Side chains at the interface of a minibinder and a DUF5615 protein

Our target was a DUF5615 domain-containing protein, with this sequence: MRYEQRGDLHLGPLWLDAHLPPALAPWLRETFGIEAYSAAYLGLRDAEDAAIFAQAREAGAVIVSKDADFLERVVRLGPPPRLIYLTCGNTSKAALKILFERQFEQIAILLESGEAVVEVSG

The starting design was a minibinder of 65 residues: MTIEERVEEVFASGPPASFSTFSALFREFEAKGVDIKEAIRELRRAFRKYARKYGKERVLIMIPQ

Predicted structure:
């Protein structure tokens, strides 16, 4: 269950977009032993996407979001930050817990192998 | 050459599809003046189509259900 790095790149802290349930962050920390933070905790709930992107770059963070604007920015400007791009329809806390329980090991492997964007469709 | 035709050419020639491949194609069409959002949308659509056709579904990496 605990995360251990398996690729060349260290998995940085996860930054949950303001539209995702903030309670997911402590659950991710407890379940996988990783750093994870909500937008509210980071003081970024009302920040513009450009500011969030720039701060995530400085922190070496992985943004978790369903917002295509972050996808566009990673494509146009390059990593860091890296992105977990959610295209699943249901992003409730319960649905995201199931998704991450099933997929986190693969997501982490892909990011650690050098992928800048991992799209998760459910 | 359209985005779709270019993506098929890349997938037919063999390397695993990756973000670096997607990014390189994006820059190619950006340099030709294609609108950023249109290029990303069309590239994603073409990558899904041809990754499925050639069994290389790893780019903008969809984790299967």
């Amino acid at each position: 269950m605990r995360y251990e790095q398996r690729g060349d790149l260290h998995l940085g802290p996860l930054w949950l977009d303001a539209h995702l349930p903030p309670a997911l962050a402590p659950w991710l920390r407890e379940t996988f032993g990783i750093e994870a933070y909500s937008a509210a905790y980071l003081g970024l709930r009302d920040a513009e996407d450009a500011a969030i992107f720039a701060q995530a770059r400085e922190a070496g963070a992985v943004i978790v979001s369903k917002d295509a604007d972050f996808l566009e920015r990673v494509v146009r400007l390059g990593p860091p930050p890296r992105l977990i791009y959610l295209t699943c329809g249901n992003t409730s806390k319960a649905a995201l817990k199931i998704l991450f329980e099933r997929q986190f090991e693969q997501i982490a492997i892909l990011l650690e192998s050098g992928e800048a964007v991992v799209e998760v469709s459910g | 050459m359209t985005i779709e035709e270019r993506v098929e050419e890349v997938f037919a020639s063999g390397p695993p599809a990756s973000f670096s491949t997607f990014s390189a194609l994006f820059r190619e069409f950006e340099a030709k003046g294609v609108d950023i959002k249109e290029a990303i949308r069309e590239l994603r659509r073409a990558f899904r189509k041809y990754a499925r056709k050639y069994g290389k579904e790893r780019v903008l990496i969809m984790i299967p259900q």

The site had a helical part, including target residues L71, E72, V75 and R76, and a strand running from V117 to S121, with Q103, Q106, I107 and L110 on a helix nearby. The binder set its second and third helices against the region around V75 and laid its tail along the strand.

Every structure and binding outcome I describe came from computation, with no experiment behind it. Each mutant was made from the baseline, meaning the best design so far, and compared with it. Mutations always refer to the binder.

Carrying R to Y at position 44, the binder was predicted to bind worse than the baseline. R44, on the third helix, had formed a salt bridge with the target's E119. The mutant could not be placed reliably, but losing the positive charge beside that carboxylate was a plausible cause.

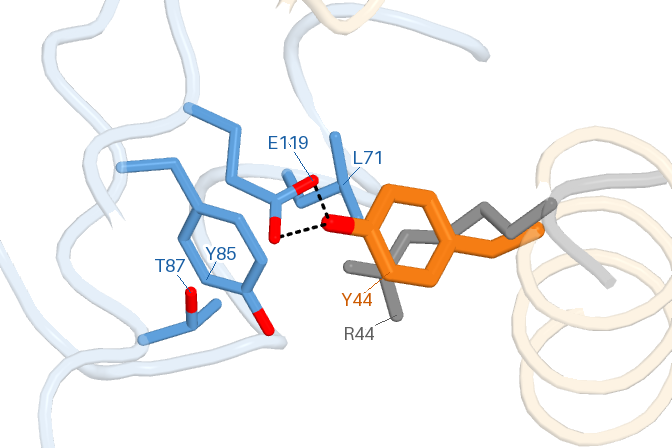
R to Y at position 44, with the old side chain in gray, the new one in orange, and target residues L71, Y85, T87 and E119 in blue. The close-ups each come from a single predicted structure, whose polar contacts are dashed; the discussion ignores those that don't recur across predictions.

If I had to sum up the prediction for I to W at position 40 in a word, it'd be worse. From the third helix, I40 had rested against the target's L71, E72 and V75. No dependable complex emerged with tryptophan, perhaps because its broad ring needed more room than that spot offered.

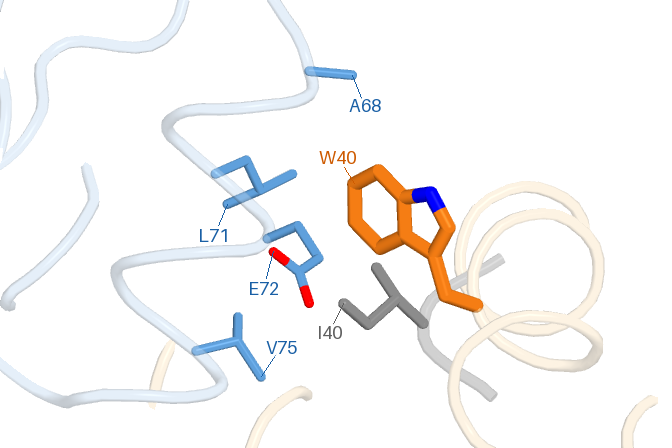
I to W at position 40, beside target residues A68, L71, E72 and V75.

Against the target, the mutant with I to F at position 61 was predicted to perform far better than the baseline. This loop residue kept its backbone hydrogen bond to the target's E119, while its packing moved from L110 to E115. The binder's I63 gained hydrogen bonding to the target's S121, and its P64 lost a bond to Q103. I would infer that phenylalanine helped the tail pair further along the target strand. This became the baseline.

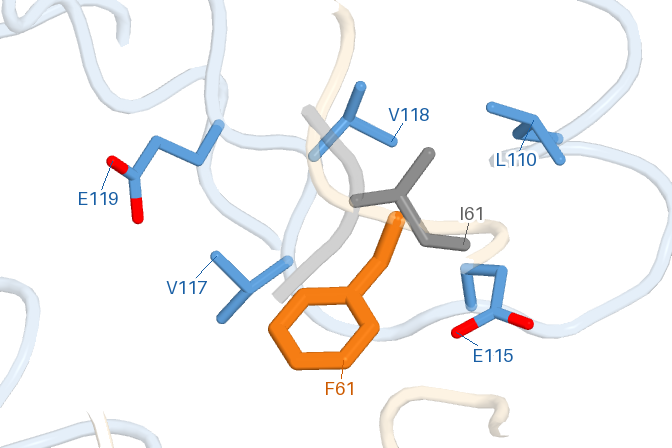
I to F at position 61, with target residues L110, E115, V117, V118 and E119.

With F to Y at position 61, the binder was expected to bind far worse than the baseline. Phenylalanine had lain against the target's E115, whereas tyrosine left the binding mode uncertain. The only addition was a hydroxyl group, which may have lacked space or a hydrogen-bonding partner.

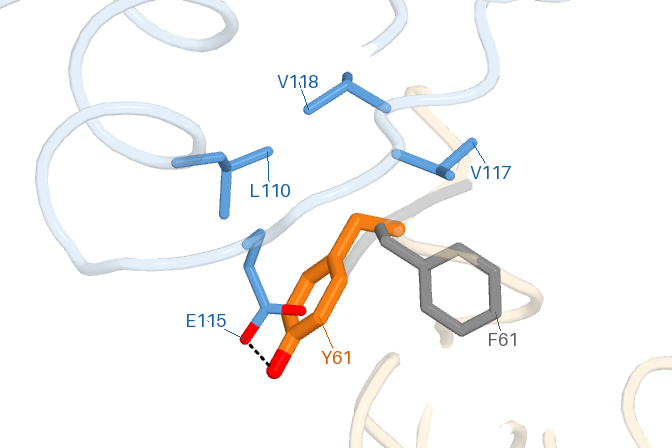
F to Y at position 61, near target residues L110, E115, V117 and V118.

My short verdict on R to W at position 44 would be far worse, as computed. Tryptophan kept arginine's contact with the target's L71, reached Y85 and V117, and even hydrogen-bonded to E119, but the salt bridge was gone. Among other shifts, the binder's F19 lost its bond to the target's E115, and I40 came off V75. As with tyrosine, an aromatic ring seemed a poor substitute for the charge.

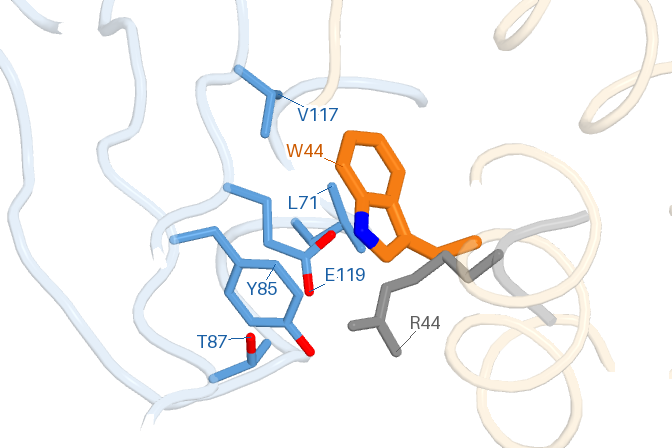
R to W at position 44, among target residues L71, Y85, V117 and E119.

In modelled binding, the mutant with F to D at position 22 fell far below the baseline. F22, on the second helix, had covered the target's V75. The mutant had no trustworthy placement. Aspartate is costly to strip of water, and a valine offers it nothing in return, which probably mattered here.

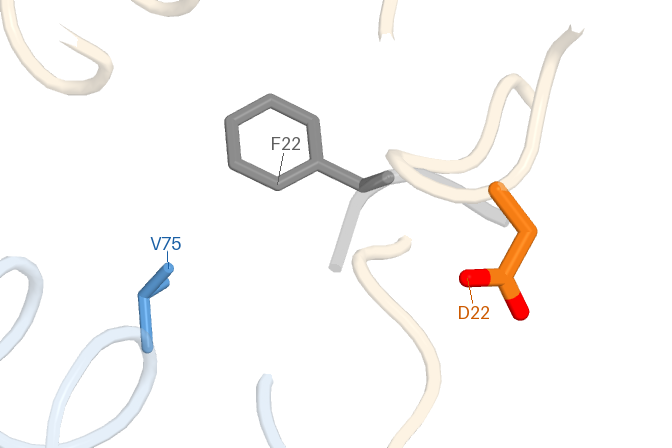
F to D at position 22, next to the target's V75.

Carrying F to E at position 61, the binder had far weaker predicted binding than the baseline. An acid replaced the ring that had leaned on the target's E115, with E119 also close. Repulsion was a reasonable suspect, although the new structure was too uncertain to confirm it.

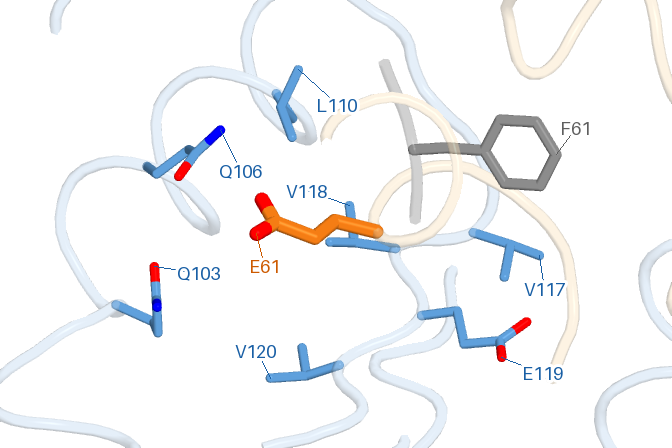
F to E at position 61, with the mutant laid onto the earlier design's pose near target residues L110, V117 and E119.

Summed up briefly, the forecast for M to R at position 62 was far worse. In the binder's short strand, methionine had packed against the target's E119, while arginine only grazed E119 and S121. The backbone bonds from the binder's F61 to E119 and from its I63 to S121 disappeared, though F61 gained some packing. An opposite charge near E119 apparently could not make up for disturbed strand pairing.

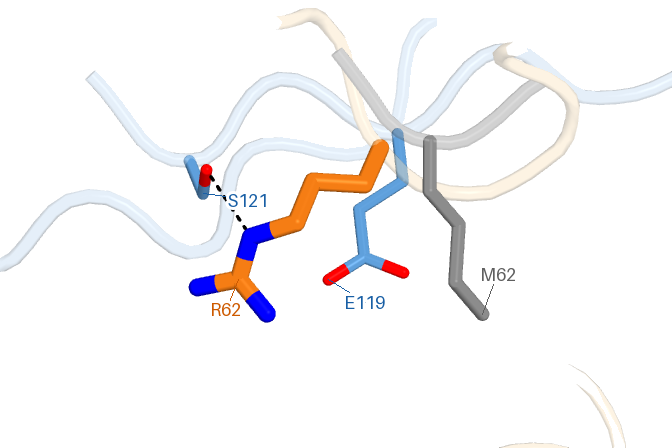
M to R at position 62, alongside target residues E119 and S121.

Against the target, the mutant with E to R at position 9 performed far worse than the baseline in the calculations. E9 sat on the first helix with no lasting target contact, and the mutant found no convincing binding position. The contacts did not explain this result.

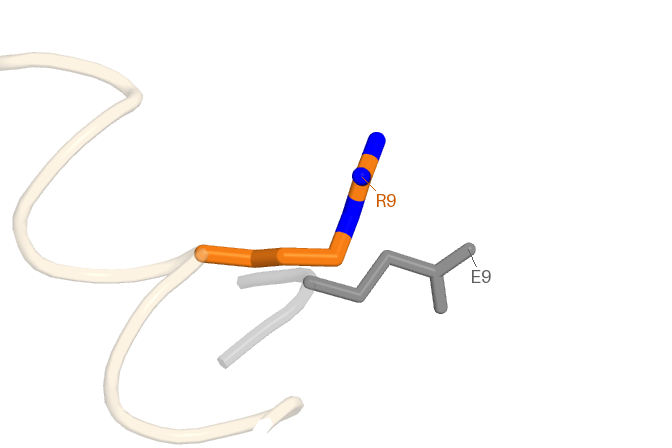
E to R at position 9, with no target residue close enough to be drawn.

With I to A at position 63, the binder was modelled as binding far more weakly than the baseline. From the binder's strand, I63 had nestled among the target's Q103, Q106, I107, L110, V118 and V120. Alanine merely brushed S121, and the backbone pairing at binder positions 61 and 63 was lost. This suggested that burying the larger side chain held the strand in place.

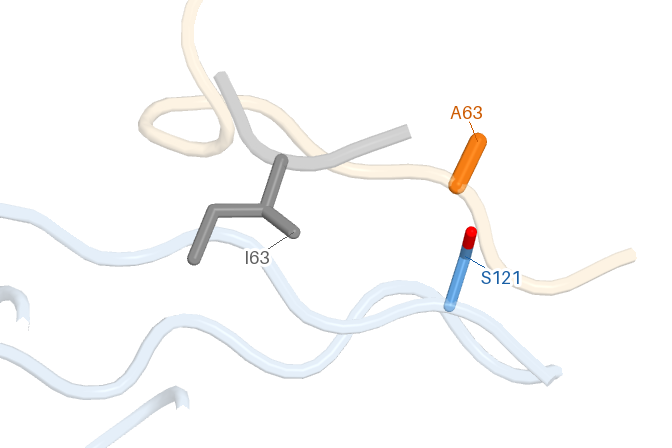
I to A at position 63, with the old binder laid onto the new pose beside the target's S121.

If I had to sum up F to S at position 61, I'd say far worse, by prediction. Small, polar serine had little surface to replace the ring against the target's E115, and no reliable arrangement resulted. Together with tyrosine and glutamate, it pointed to a need for a nonpolar side chain here.

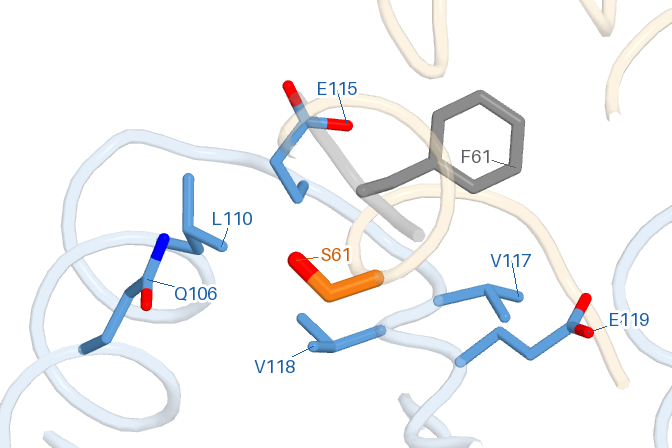
F to S at position 61, with the mutant laid onto the earlier design's pose near target residues L110, E115, V117 and E119.

The mutant with P to F at position 64 far outperformed the baseline in computed binding. Proline had only skimmed the target's Q103, S121 and G122, and phenylalanine only skimmed S121, so direct contacts did not account for the gain. Proline restricts the backbone and lacks an amide hydrogen, so its removal may have eased the binder's strand into shape. The new baseline carried both F61 and F64.

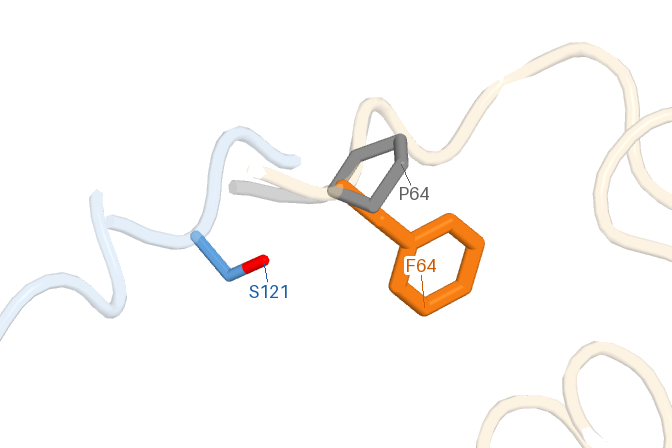
P to F at position 64, beside the target's S121.

Carrying F to Y at position 19 and K to F at position 37, the binder was predicted to bind worse than the baseline. On the second helix, Y19 kept most of phenylalanine's contacts but lost the target's V74. On the third, F37 settled against the target's E72, which lysine had scarcely reached. The binder's R27 also gained hydrogen bonds to the target backbone, so new contacts were no guarantee of improvement. Neither mutation could be blamed alone.

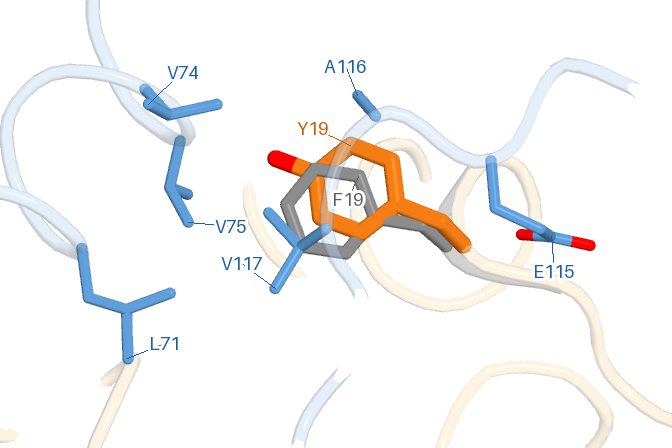
F to Y at position 19, with target residues V74, V75, E115, A116 and V117.

In brief, the computed result for V to M at position 34 was far worse. V34 lay in a binder loop without steady contact with the target, and the mutant's placement was unresolved. The interface offered no explanation, though a longer side chain might have upset the binder's own packing.

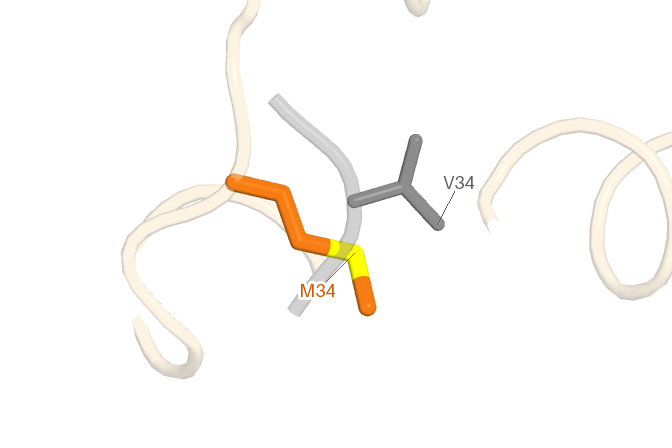
V to M at position 34, with no target residue near enough to show.

Against the target, the mutant with S to R at position 23 and I to F at position 36 was expected to perform better than the baseline. Serine had made no stable contact, but R23 reached from the second helix to lie on the target's V75 and hydrogen-bond to its backbone. On the third helix, F36 kept isoleucine's contact with the target's E72 and added R76, which the binder's F26 now met too. The larger side chains seemed to cover this helix more fully, though I could not divide the credit. Both joined the baseline.

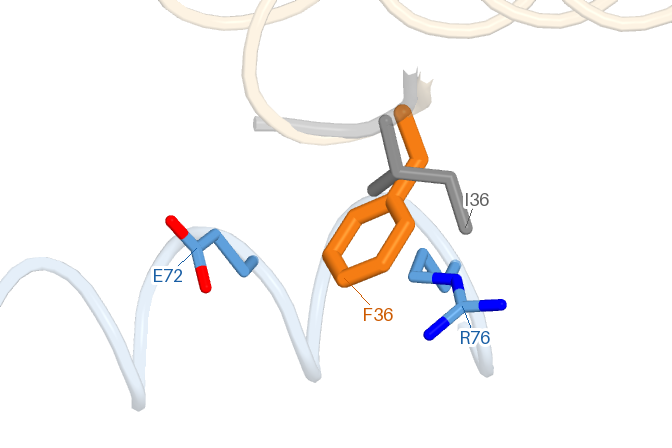
I to F at position 36, with target residues E72 and R76.

With I to H at position 63, the binder's modelled binding was worse than the baseline's. Histidine preserved the backbone bonds to the target's E119 and S121 and still touched Q106 and L110, but gave up Q103, I107, V118 and V120. A flat, polar ring probably fitted this largely greasy pocket less well than branched isoleucine.

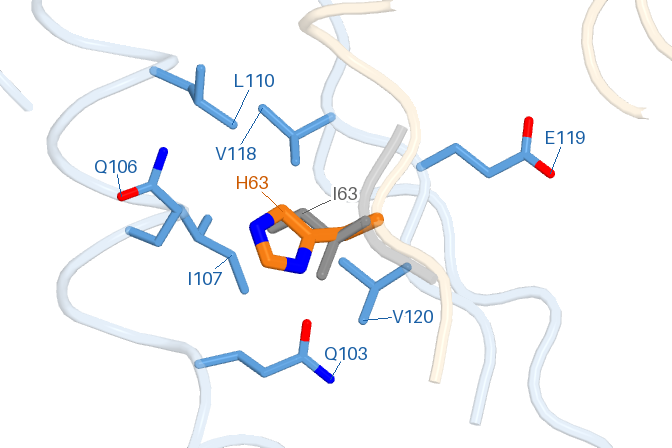
I to H at position 63, among target residues Q103, Q106, I107, L110, V118 and V120.

If I had to sum up F to M at position 19 with R to E at position 48, it'd be a far worse prediction. F19 had spanned the target's V74, V75, A116 and V117, and R48, on the third helix, had formed a salt bridge with E119. No credible complex remained. Losing the ring, setting an acid against an acid, or both could have been responsible.

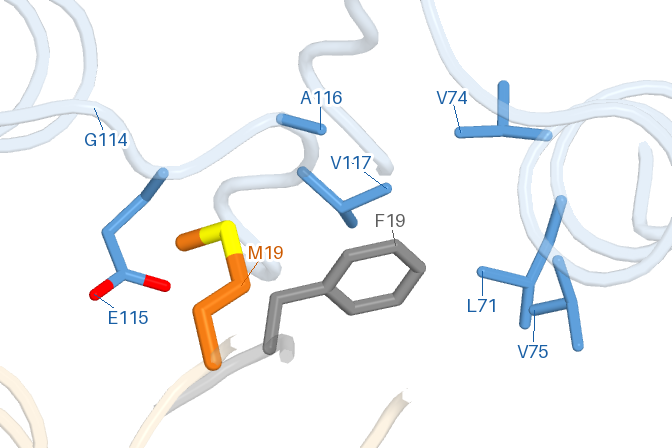
F to M at position 19, with the mutant laid onto the earlier design's pose near target residues V74, V75, A116 and V117.

The mutant with L to M at position 60 and F to L at position 61 fared far worse than the baseline in predicted binding. Loop position 60 stayed only loosely in touch with the target's L110 and E115. L61 lost phenylalanine's firm packing against the target's E115 and V117, along with the backbone bond to E119. That fitted the earlier preference for phenylalanine over isoleucine, although this pair did not isolate it.

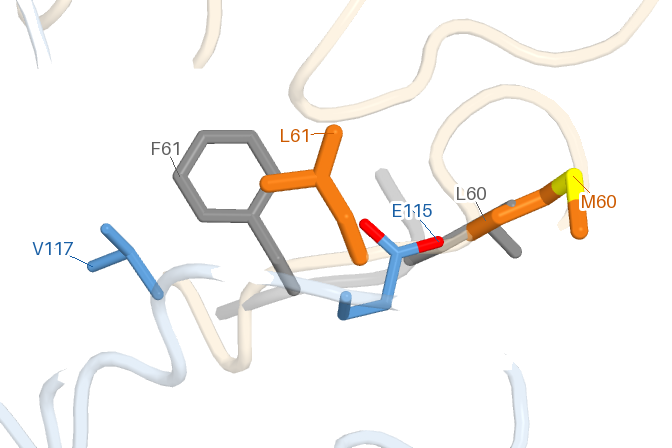
L to M at position 60 and F to L at position 61, near target residues E115 and V117.

Carrying L to R at position 60, the binder was predicted to bind about as well as the baseline. Where leucine had hardly engaged, arginine lay against the target's E115, formed a salt bridge with it and hydrogen-bonded to S113. The cost of ordering and dehydrating a flexible side chain may have cancelled those gains. The mutation was not kept.

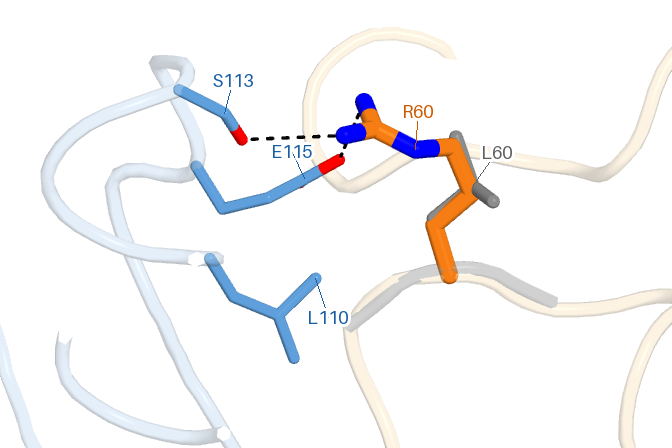
L to R at position 60, with target residues L110, S113 and E115.

The best design overall combined S to R at position 23, I to F at position 36, I to F at position 61 and P to F at position 64. Its interface was modelled with confidence, and it was predicted to bind far better than the start.

Here is its sequence: MTIEERVEEVFASGPPASFSTFRALFREFEAKGVDFKEAIRELRRAFRKYARKYGKERVLFMIFQ

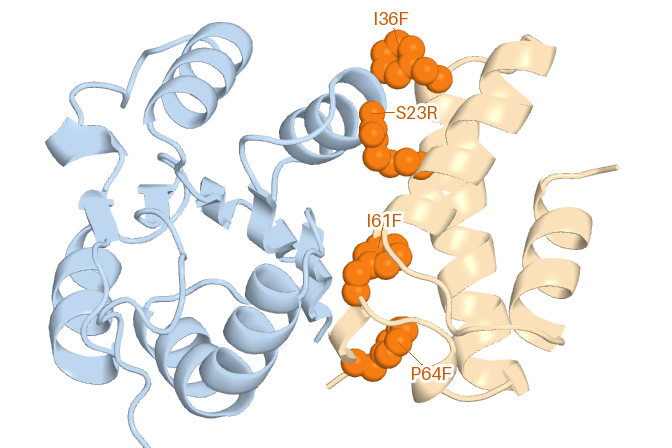
The whole final complex, with the target in pale blue, the binder in pale orange and the side chains that differ from the start as orange spheres.

So what did this target want from a binder? Around the target's V75, the predictions favored a nonpolar face made of the binder's F19, F22, F26 and I40, extended by R23 and F36 together. Opposite the target's E119, they favored positive charge, clearly at binder position 44 and less certainly at 48. Along the target strand, they favored intact backbone pairing, with phenylalanine at binder position 61, methionine at 62, a buried isoleucine at 63 and phenylalanine over proline at 64.

They argued against polar or smaller side chains at binder positions 61 and 63, an acid at 22, tryptophan at 40, aromatics at 44 and arginine at 62. They also favored keeping the binder's E9 and V34, even though neither had a steady contact with the target.